The surface that this binder covers on a bacterial DUF1330 domain-containing protein takes in a helical stretch, parts of the neighboring strands and the loops around them, mixing charged side chains with small nonpolar patches. The binder is a nanobody. Every structure and binding outcome here is a computed prediction, with nothing measured in an experiment.

Target sequence: MPAYWMARARINDPVEYKKYTDLVPDIIADHGGKVLARGGDYEIMEGPDHFHRFVVIEFPTLEAGVNCFKSDEYQKAAAHRRANGAGEVQTVVVESGDATV

Starting nanobody: QVQLVESGGGMVQPGGSLRLSCAASGFDFDRYFFSWVRRAPGKGPEWVSTIGWDPSIRSYADSVKGRFTISRDNAKNTLYLQMNSLKPEDTALYYCARFNENEDGREDFHWGQGTQVTVSS

Predicted starting complex, target first:
Amino acid sequence: MPAYWMARARINDPVEYKKYTDLVPDIIADHGGKVLARGGDYEIMEGPDHFHRFVVIEFPTLEAGVNCFKSDEYQKAAAHRRANGAGEVQTVVVESGDATV
Amino acid sequence: QVQLVESGGGMVQPGGSLRLSCAASGFDFDRYFFSWVRRAPGKGPEWVSTIGWDPSIRSYADSVKGRFTISRDNAKNTLYLQMNSLKPEDTALYYCARFNENEDGREDFHWGQGTQVTVSS
């Protein structure tokens, strides 16, 4: 079943954050990720207005999305966005479908 | 065509103040985040400050926090950096930068030619 990597971010230091974003598109593609939303217009309908970048990526499976995040190549790239608080990020990978029915 | 033109640099003694401006044209200024980035002689780019599309969203490098203030005037398509309590280590070429995301999602900077700030006695 497809799964969705959903992230929200605040970029504090864009010089360091760019080192992350320069690497990540190829890493996502190598793990079968397909970008559904990235960098477009958005509306915060409720909740904190702290974040300003929103990303949705579809993976072929939950495991694929989780393995991408845990991979050495992704974690090495992500060190750039973590350095000195360059980016504040929340990421979840969630399986598709409605498990409540 | 995207253009960013920095101005307001100059020579100043330690403890002095300068206000930098960045005039923007060729794009919808209101929709972008902007940063001030500086390059000291022989060094790579160093981030100074960032302001969001909402002018209340601001962040600063630790080395300038409390001394520098970033602001924007969306009506004039202009970004500002107020620099107070200047130190010799603030000597650098100062650029304003806008972020783009290219078609493959990589971040790219667009910035001008910079304005020189020199702090010396």

Numbering runs sequentially along each chain, without an antibody scheme. At the start, all three of the binder's CDR loops meet the target. The framework joins in too: binder Trp47 lies against target Asn12, Asp13 and Pro14, and binder Val37 against target Val15.

Binder Arg58, in CDR2, only grazes target Arg10. Is it true that R58H leaves binding unaffected?

Prediction: Yes, essentially. Histidine makes the same glancing contact, which suggests that this side chain contributes little. The starting design is kept.

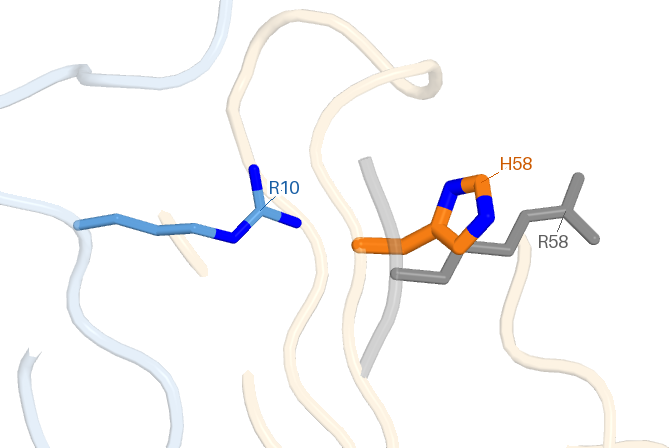
R58H beside target Arg10, with the old side chain gray, the new one orange and the target blue. Here and below, any dashes link polar atoms that lie close in one sampled model; the description keeps to bonds found in a majority of the models.

In CDR3, binder Glu107 forms a salt bridge with target Arg53, rests against Lys18 and Thr21, and makes a backbone hydrogen bond to Lys18. Does E107K help or hurt?

Prediction: It hurts badly, and the variant cannot be placed reliably on the target. A positive charge between target Lys18 and Arg53 is probably repelled by both. Glutamate stays.

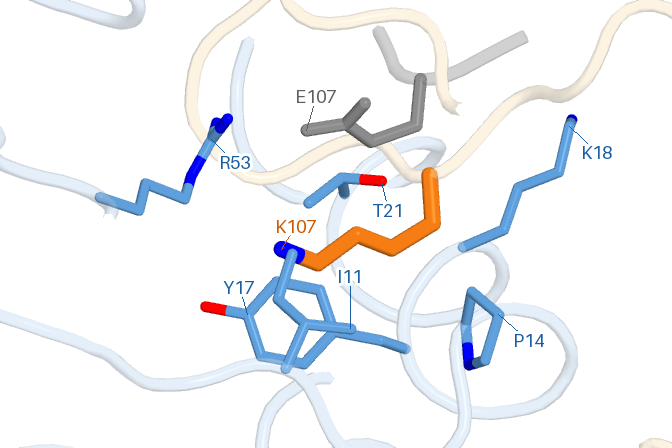
E107K laid onto the earlier pose, near target Lys18, Thr21 and Arg53.

Binder Ile57, in CDR2, brushes target Arg10 and Asp49. After I57D, how does the variant compare with the best design so far?

Prediction: It binds better, and I57D is carried forward. Aspartate forms a salt bridge with target Arg10 and a hydrogen bond to His50, apparently satisfying polar groups that isoleucine cannot. Elsewhere, binder Arg31 switches its salt bridge from target Asp41 to Glu43.

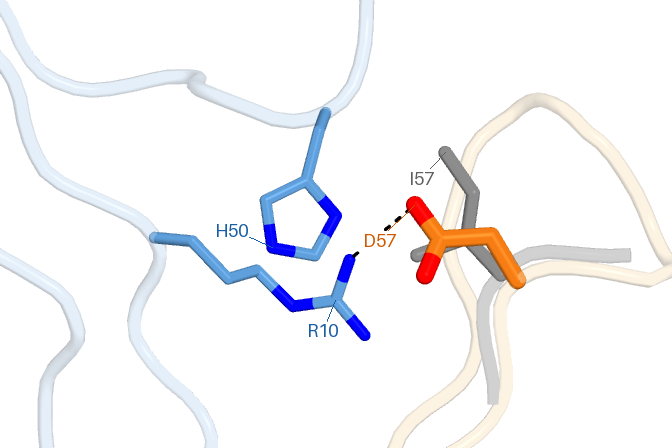
I57D with target Arg10 and His50, the old binder laid onto the new pose.

Binder Thr50, in CDR2, sits against target Asn12 and hydrogen-bonds to its backbone. Does T50S leave binding unchanged?

Prediction: No, binding drops, so threonine remains. Serine keeps both interactions, but binder Trp47 loses contact with target Pro14. Threonine's extra methyl group may help hold this patch snugly together.

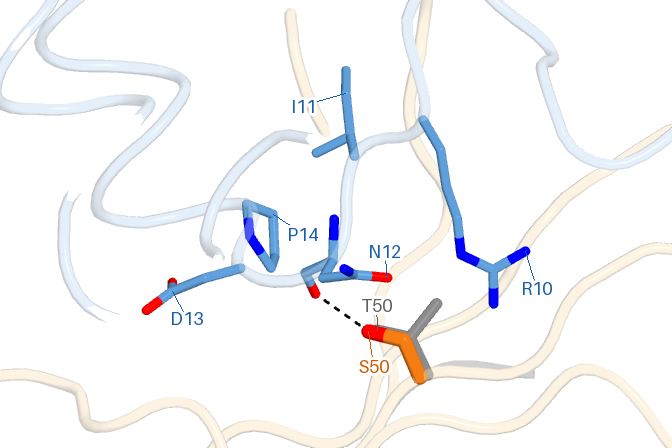
T50S beside the target stretch from Arg10 to Pro14.

Binder Arg106, in CDR3, hydrogen-bonds to the backbone of target Asp22. Would R106N help or hurt the interaction?

Prediction: Neither, really. Asparagine finds no lasting partner, while binder Phe109 picks up target Val15. The hydrogen bond seems dispensable, though the substitution is not adopted.

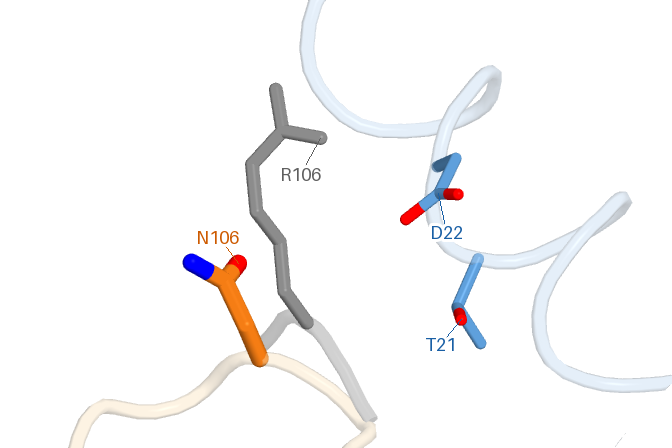
R106N near target Thr21 and Asp22.

In CDR1, binder Phe33 lies against target Arg10, His50 and His52. How does the binder fare after F33S?

Prediction: It binds worse than the best design so far and is set aside. Serine reaches only target His52, which binder Trp53 no longer touches. A small polar group likely leaves this space underfilled.

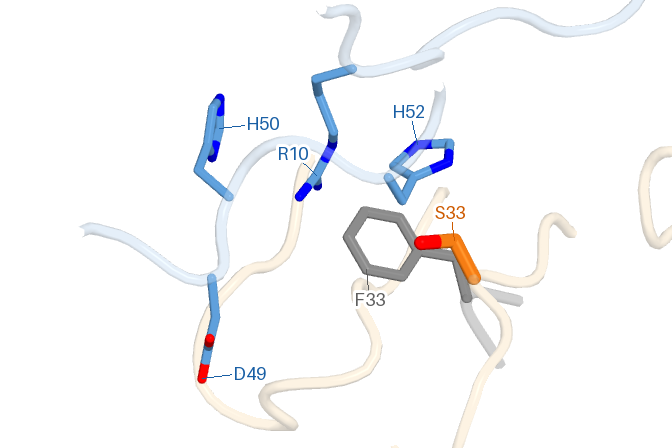
F33S among target Arg10, His50 and His52.

Binder Phe33 shares target Arg10 with Gly52 of CDR2, which just skims it. Is binding unaffected by F33Y and G52H together?

Prediction: Yes, more or less, and neither is kept. The binder's new histidine hydrogen-bonds to target Arg10 and leans on both it and target His52, while the tyrosine touches only target His52. Binder Arg31 loses its salt bridge. Gains and losses may cancel, but the separate effects are unknown.

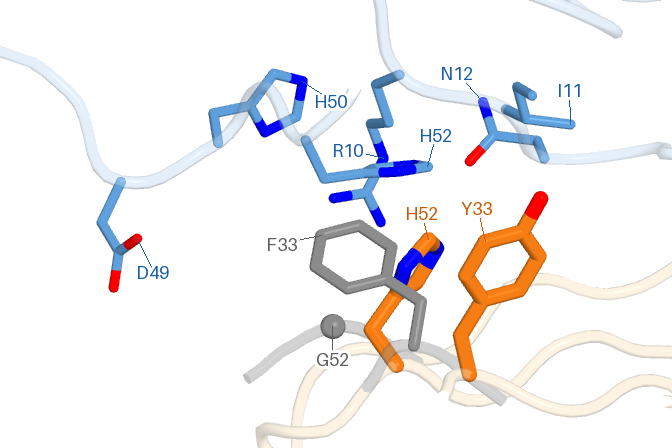
F33Y and G52H with target Arg10, Asn12, His50 and His52.

Binder Thr50 holds the backbone of target Asn12, in a loop. Does T50R strengthen or weaken binding?

Prediction: It weakens binding greatly, leaving no dependable arrangement of the complex. Arginine is probably too long for this close contact, and its charge may conflict with nearby target Arg10. The variant is dropped.

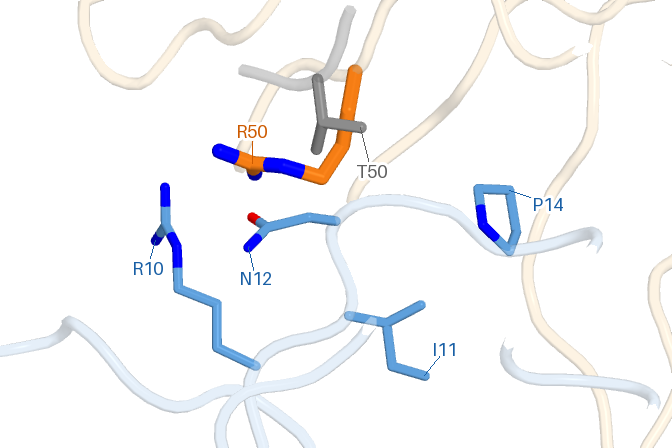
T50R beside target Arg10, Ile11, Asn12 and Pro14.

Binder Arg31, in CDR1, pairs with target Glu43, and binder Glu101, in CDR3, touches target Gly39. With R31Y and E101Y, how does binding compare with the best design so far?

Prediction: It is far worse, with no trustworthy binding position, and both are discarded. Losing the salt bridge or fitting in two large rings could be responsible, but neither substitution can be singled out.

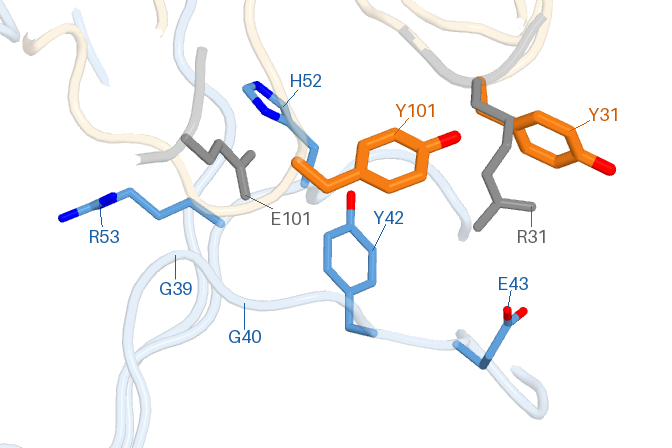
R31Y and E101Y laid onto the earlier pose, near target Gly39, Tyr42, Glu43 and Arg53.

Binder Phe99, in CDR3, nestles against target Ile11 and His52. Is it true that F99V makes no difference to binding?

Prediction: Yes, essentially. Valine keeps target Ile11 and gives up His52, so a smaller nonpolar group appears sufficient. With no gain, phenylalanine stays.

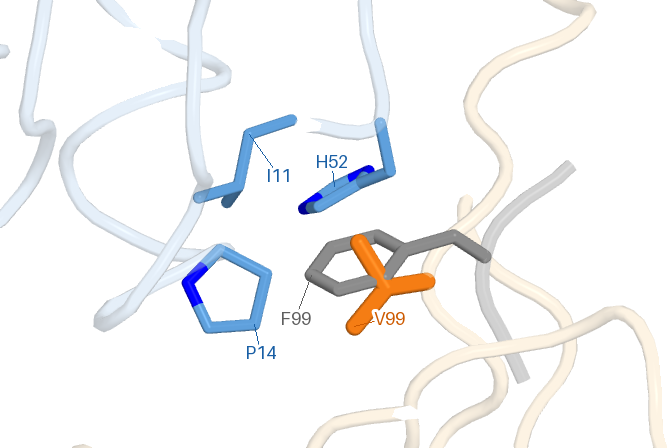
F99V with target Ile11, Pro14 and His52.

Binder Phe33 still spans target Arg10, His50 and His52. Would F33I help or hurt?

Prediction: It helps, and F33I joins I57D. Isoleucine retains target Arg10 and His52. Binder Asp57 adds a backbone hydrogen bond to target Arg10, and binder Phe99 reaches target Arg53, although binder Glu107 loses its salt bridge there. Since serine does worse despite bringing the same hydrogen bond, compact nonpolar bulk is the likelier advantage.

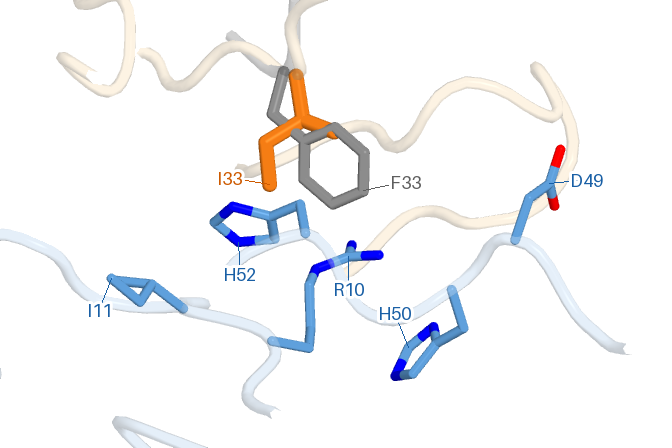
F33I among target Arg10, His50 and His52.

Binder Phe109, in CDR3, rests on target Pro14. Following F109Y, how does the variant stand against the best design so far?

Prediction: It binds comparably and is not retained. Tyrosine keeps that contact, hydrogen-bonds to the backbone of target Pro14 and reaches Lys18. The new bond may only repay the cost of taking polar groups out of water.

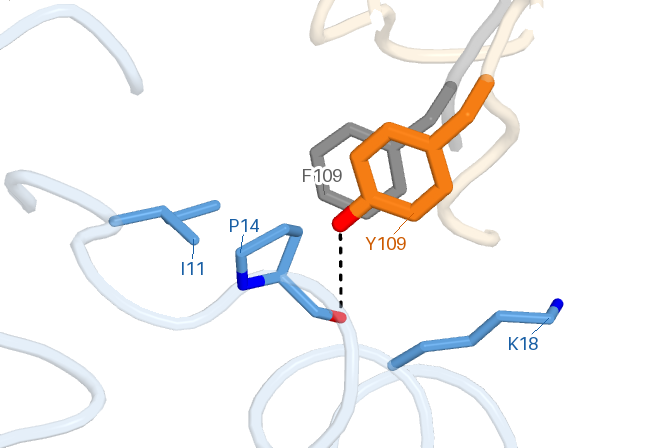
F109Y near target Ile11, Pro14 and Lys18.

Binder Glu101 now scarcely reaches target Gly39. Does E101F leave binding as it is?

Prediction: Yes, about the same, so glutamate remains. The ring settles among target Ile11, Pro14, Tyr17, Lys18, Thr21 and Arg53, and the residue makes a backbone hydrogen bond to Arg53. Binder Ile33 and Phe99 lose target Arg10 and Arg53 respectively, but the contacts do not clearly explain why so much new packing brings no gain.

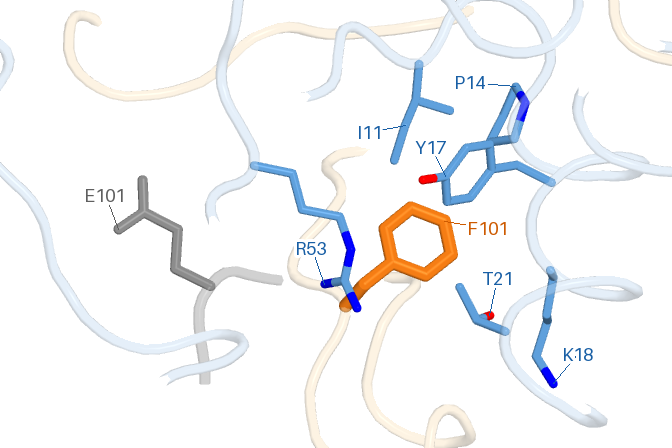
E101F among target Ile11, Pro14, Tyr17, Lys18, Thr21 and Arg53, the old binder laid onto the new pose.

In CDR2, binder Trp53 covers target Tyr42, Ile44, Asp49, Phe51 and His52, while binder Phe109 meets target Pro14. Do W53R and F109P together help or hurt?

Prediction: They help greatly, and both are carried forward. The binder's new Arg53 lies along target Tyr42 and Asp49, hydrogen-bonding to the first and forming a salt bridge with the second. Binder Pro109 has no persistent contact, but binder Gly105 gains a backbone hydrogen bond to the target's own Arg53, and binder Glu107 reaches target Pro14. Arginine plausibly suits the acidic loop, and proline may reshape CDR3, but the credit belongs to the pair.

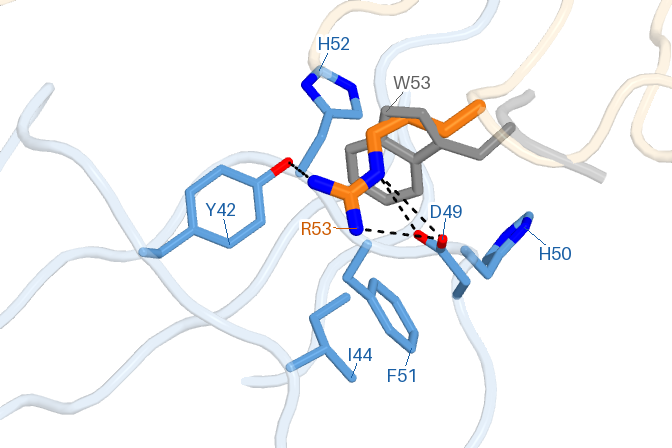
W53R with target Tyr42, Ile44, Asp49 and His52.

Binder Asp104, in CDR3, makes a backbone hydrogen bond to target Arg38. How does D104F compare with the best design so far?

Prediction: It binds worse, so aspartate stays. Phenylalanine has no stable hold on the target, and the bond from binder Gly105 to target Arg53 also disappears. Aspartate may support a loop shape that presents the backbone for these bonds.

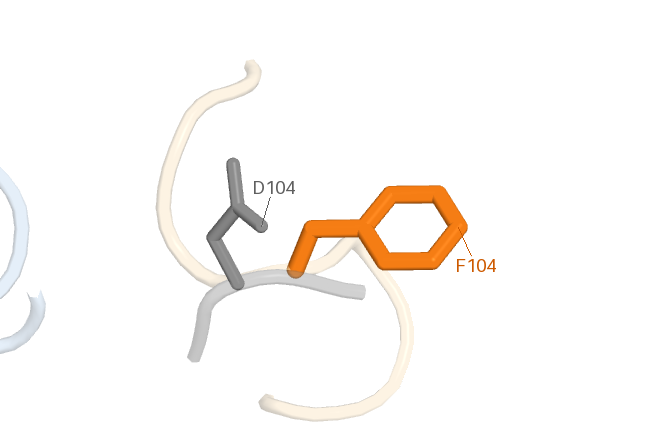
D104F, the old binder laid onto the new pose, with no target residue close enough to draw.

Binder Thr50 still touches target Asn12 and bonds to its backbone. In this updated design, is binding indifferent to T50S?

Prediction: No, it drops again, and threonine is kept. Serine touches and hydrogen-bonds to target Asn12, though no longer to its backbone, and binder Ser59 loses its packing against that residue. A loss in both backgrounds strengthens the case for the methyl group.

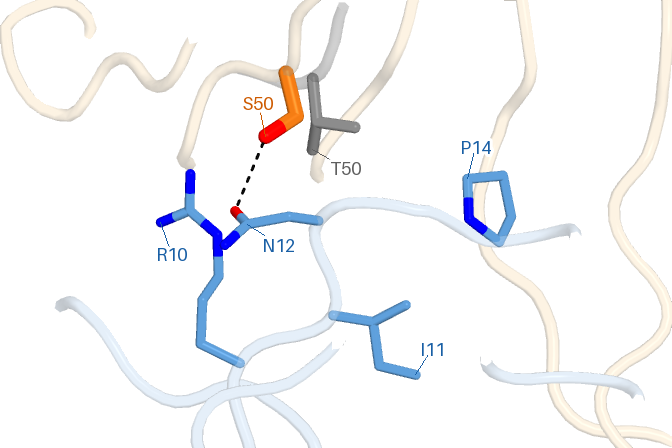
T50S near target Arg10, Ile11, Asn12 and Pro14.

Binder Thr50 engages target Asn12, and binder Arg53 engages target Tyr42 and Asp49. Would T50Y with R53Y improve or impair the interaction?

Prediction: The pair impairs it severely and is rejected, with no convincing placement on the target. Tyrosine may crowd binder position 50, and at 53 it cannot form the salt bridge. Either or both could matter.

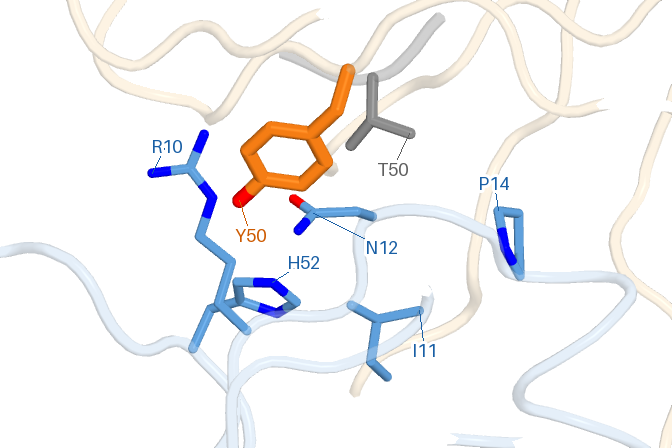
T50Y beside target Arg10, Asn12, Pro14 and His52.

In CDR2, binder Ile51 lightly touches target Arg10, and binder Ser59 sits against target Asn12 and hydrogen-bonds to it. After I51L and S59F, how does the variant compare with the best design so far?

Prediction: It binds far worse, and neither substitution is kept. Leucine remains at the fringe, while phenylalanine lies against target Arg10 and Asn12 without the hydrogen bond. Binder Gly105 also loses its bond to target Arg53. Replacing a small polar partner with a ring is a plausible cause, though the two substitutions are not tested apart.

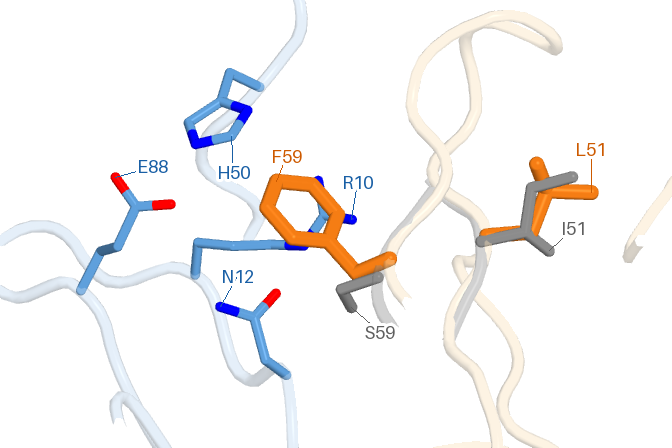
I51L and S59F with target Arg10, Asn12, His50 and Glu88.

The best design overall carries F33I, W53R, I57D and F109P. It is predicted to bind far better than the starting nanobody, with a confidently modelled interface.

Final sequence: QVQLVESGGGMVQPGGSLRLSCAASGFDFDRYIFSWVRRAPGKGPEWVSTIGRDPSDRSYADSVKGRFTISRDNAKNTLYLQMNSLKPEDTALYYCARFNENEDGREDPHWGQGTQVTVSS

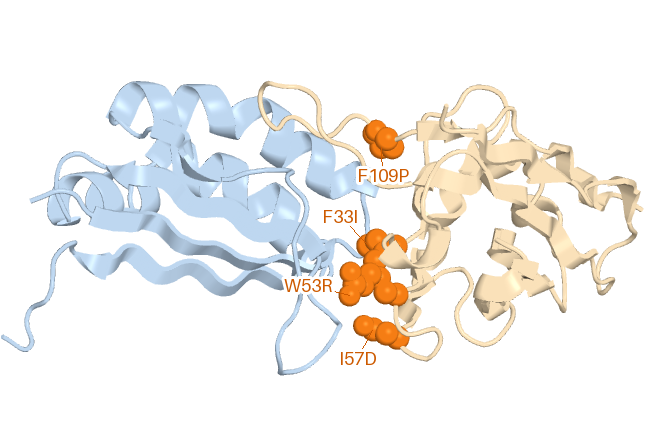
The whole final complex, with the target pale blue, the binder pale orange and the side chains that differ from the start as orange spheres.

For this target, the predictions favor matched charges in CDR2: aspartate at binder position 57 for target Arg10 and His50, and arginine at 53 for target Tyr42 and Asp49, the latter tested together with proline at 109. In CDR1 they favor a compact nonpolar isoleucine at 33 against target His52, with binder Arg31 facing target Glu43. Around target Asn12, the preferred arrangement is binder Trp47 with the small hydroxyl-bearing Thr50 and Ser59, while framework Val37 and Pro45 cover target Val15. In CDR3, the predictions favor keeping the acidic Asp104 and Glu107 in a loop that makes backbone hydrogen bonds to target Arg38, Arg53 and Lys18.

They argue against a positive charge at binder position 107, serine at 33, phenylalanine at 104, and either trimming or enlarging Thr50. Aromatic rings at 31 and 59 are suspect, though seen only alongside other substitutions. Positions 58, 99, 101, 106 and 109 each tolerate a single substitution with little predicted effect, even where it adds contacts, so touching more of the target is not enough by itself.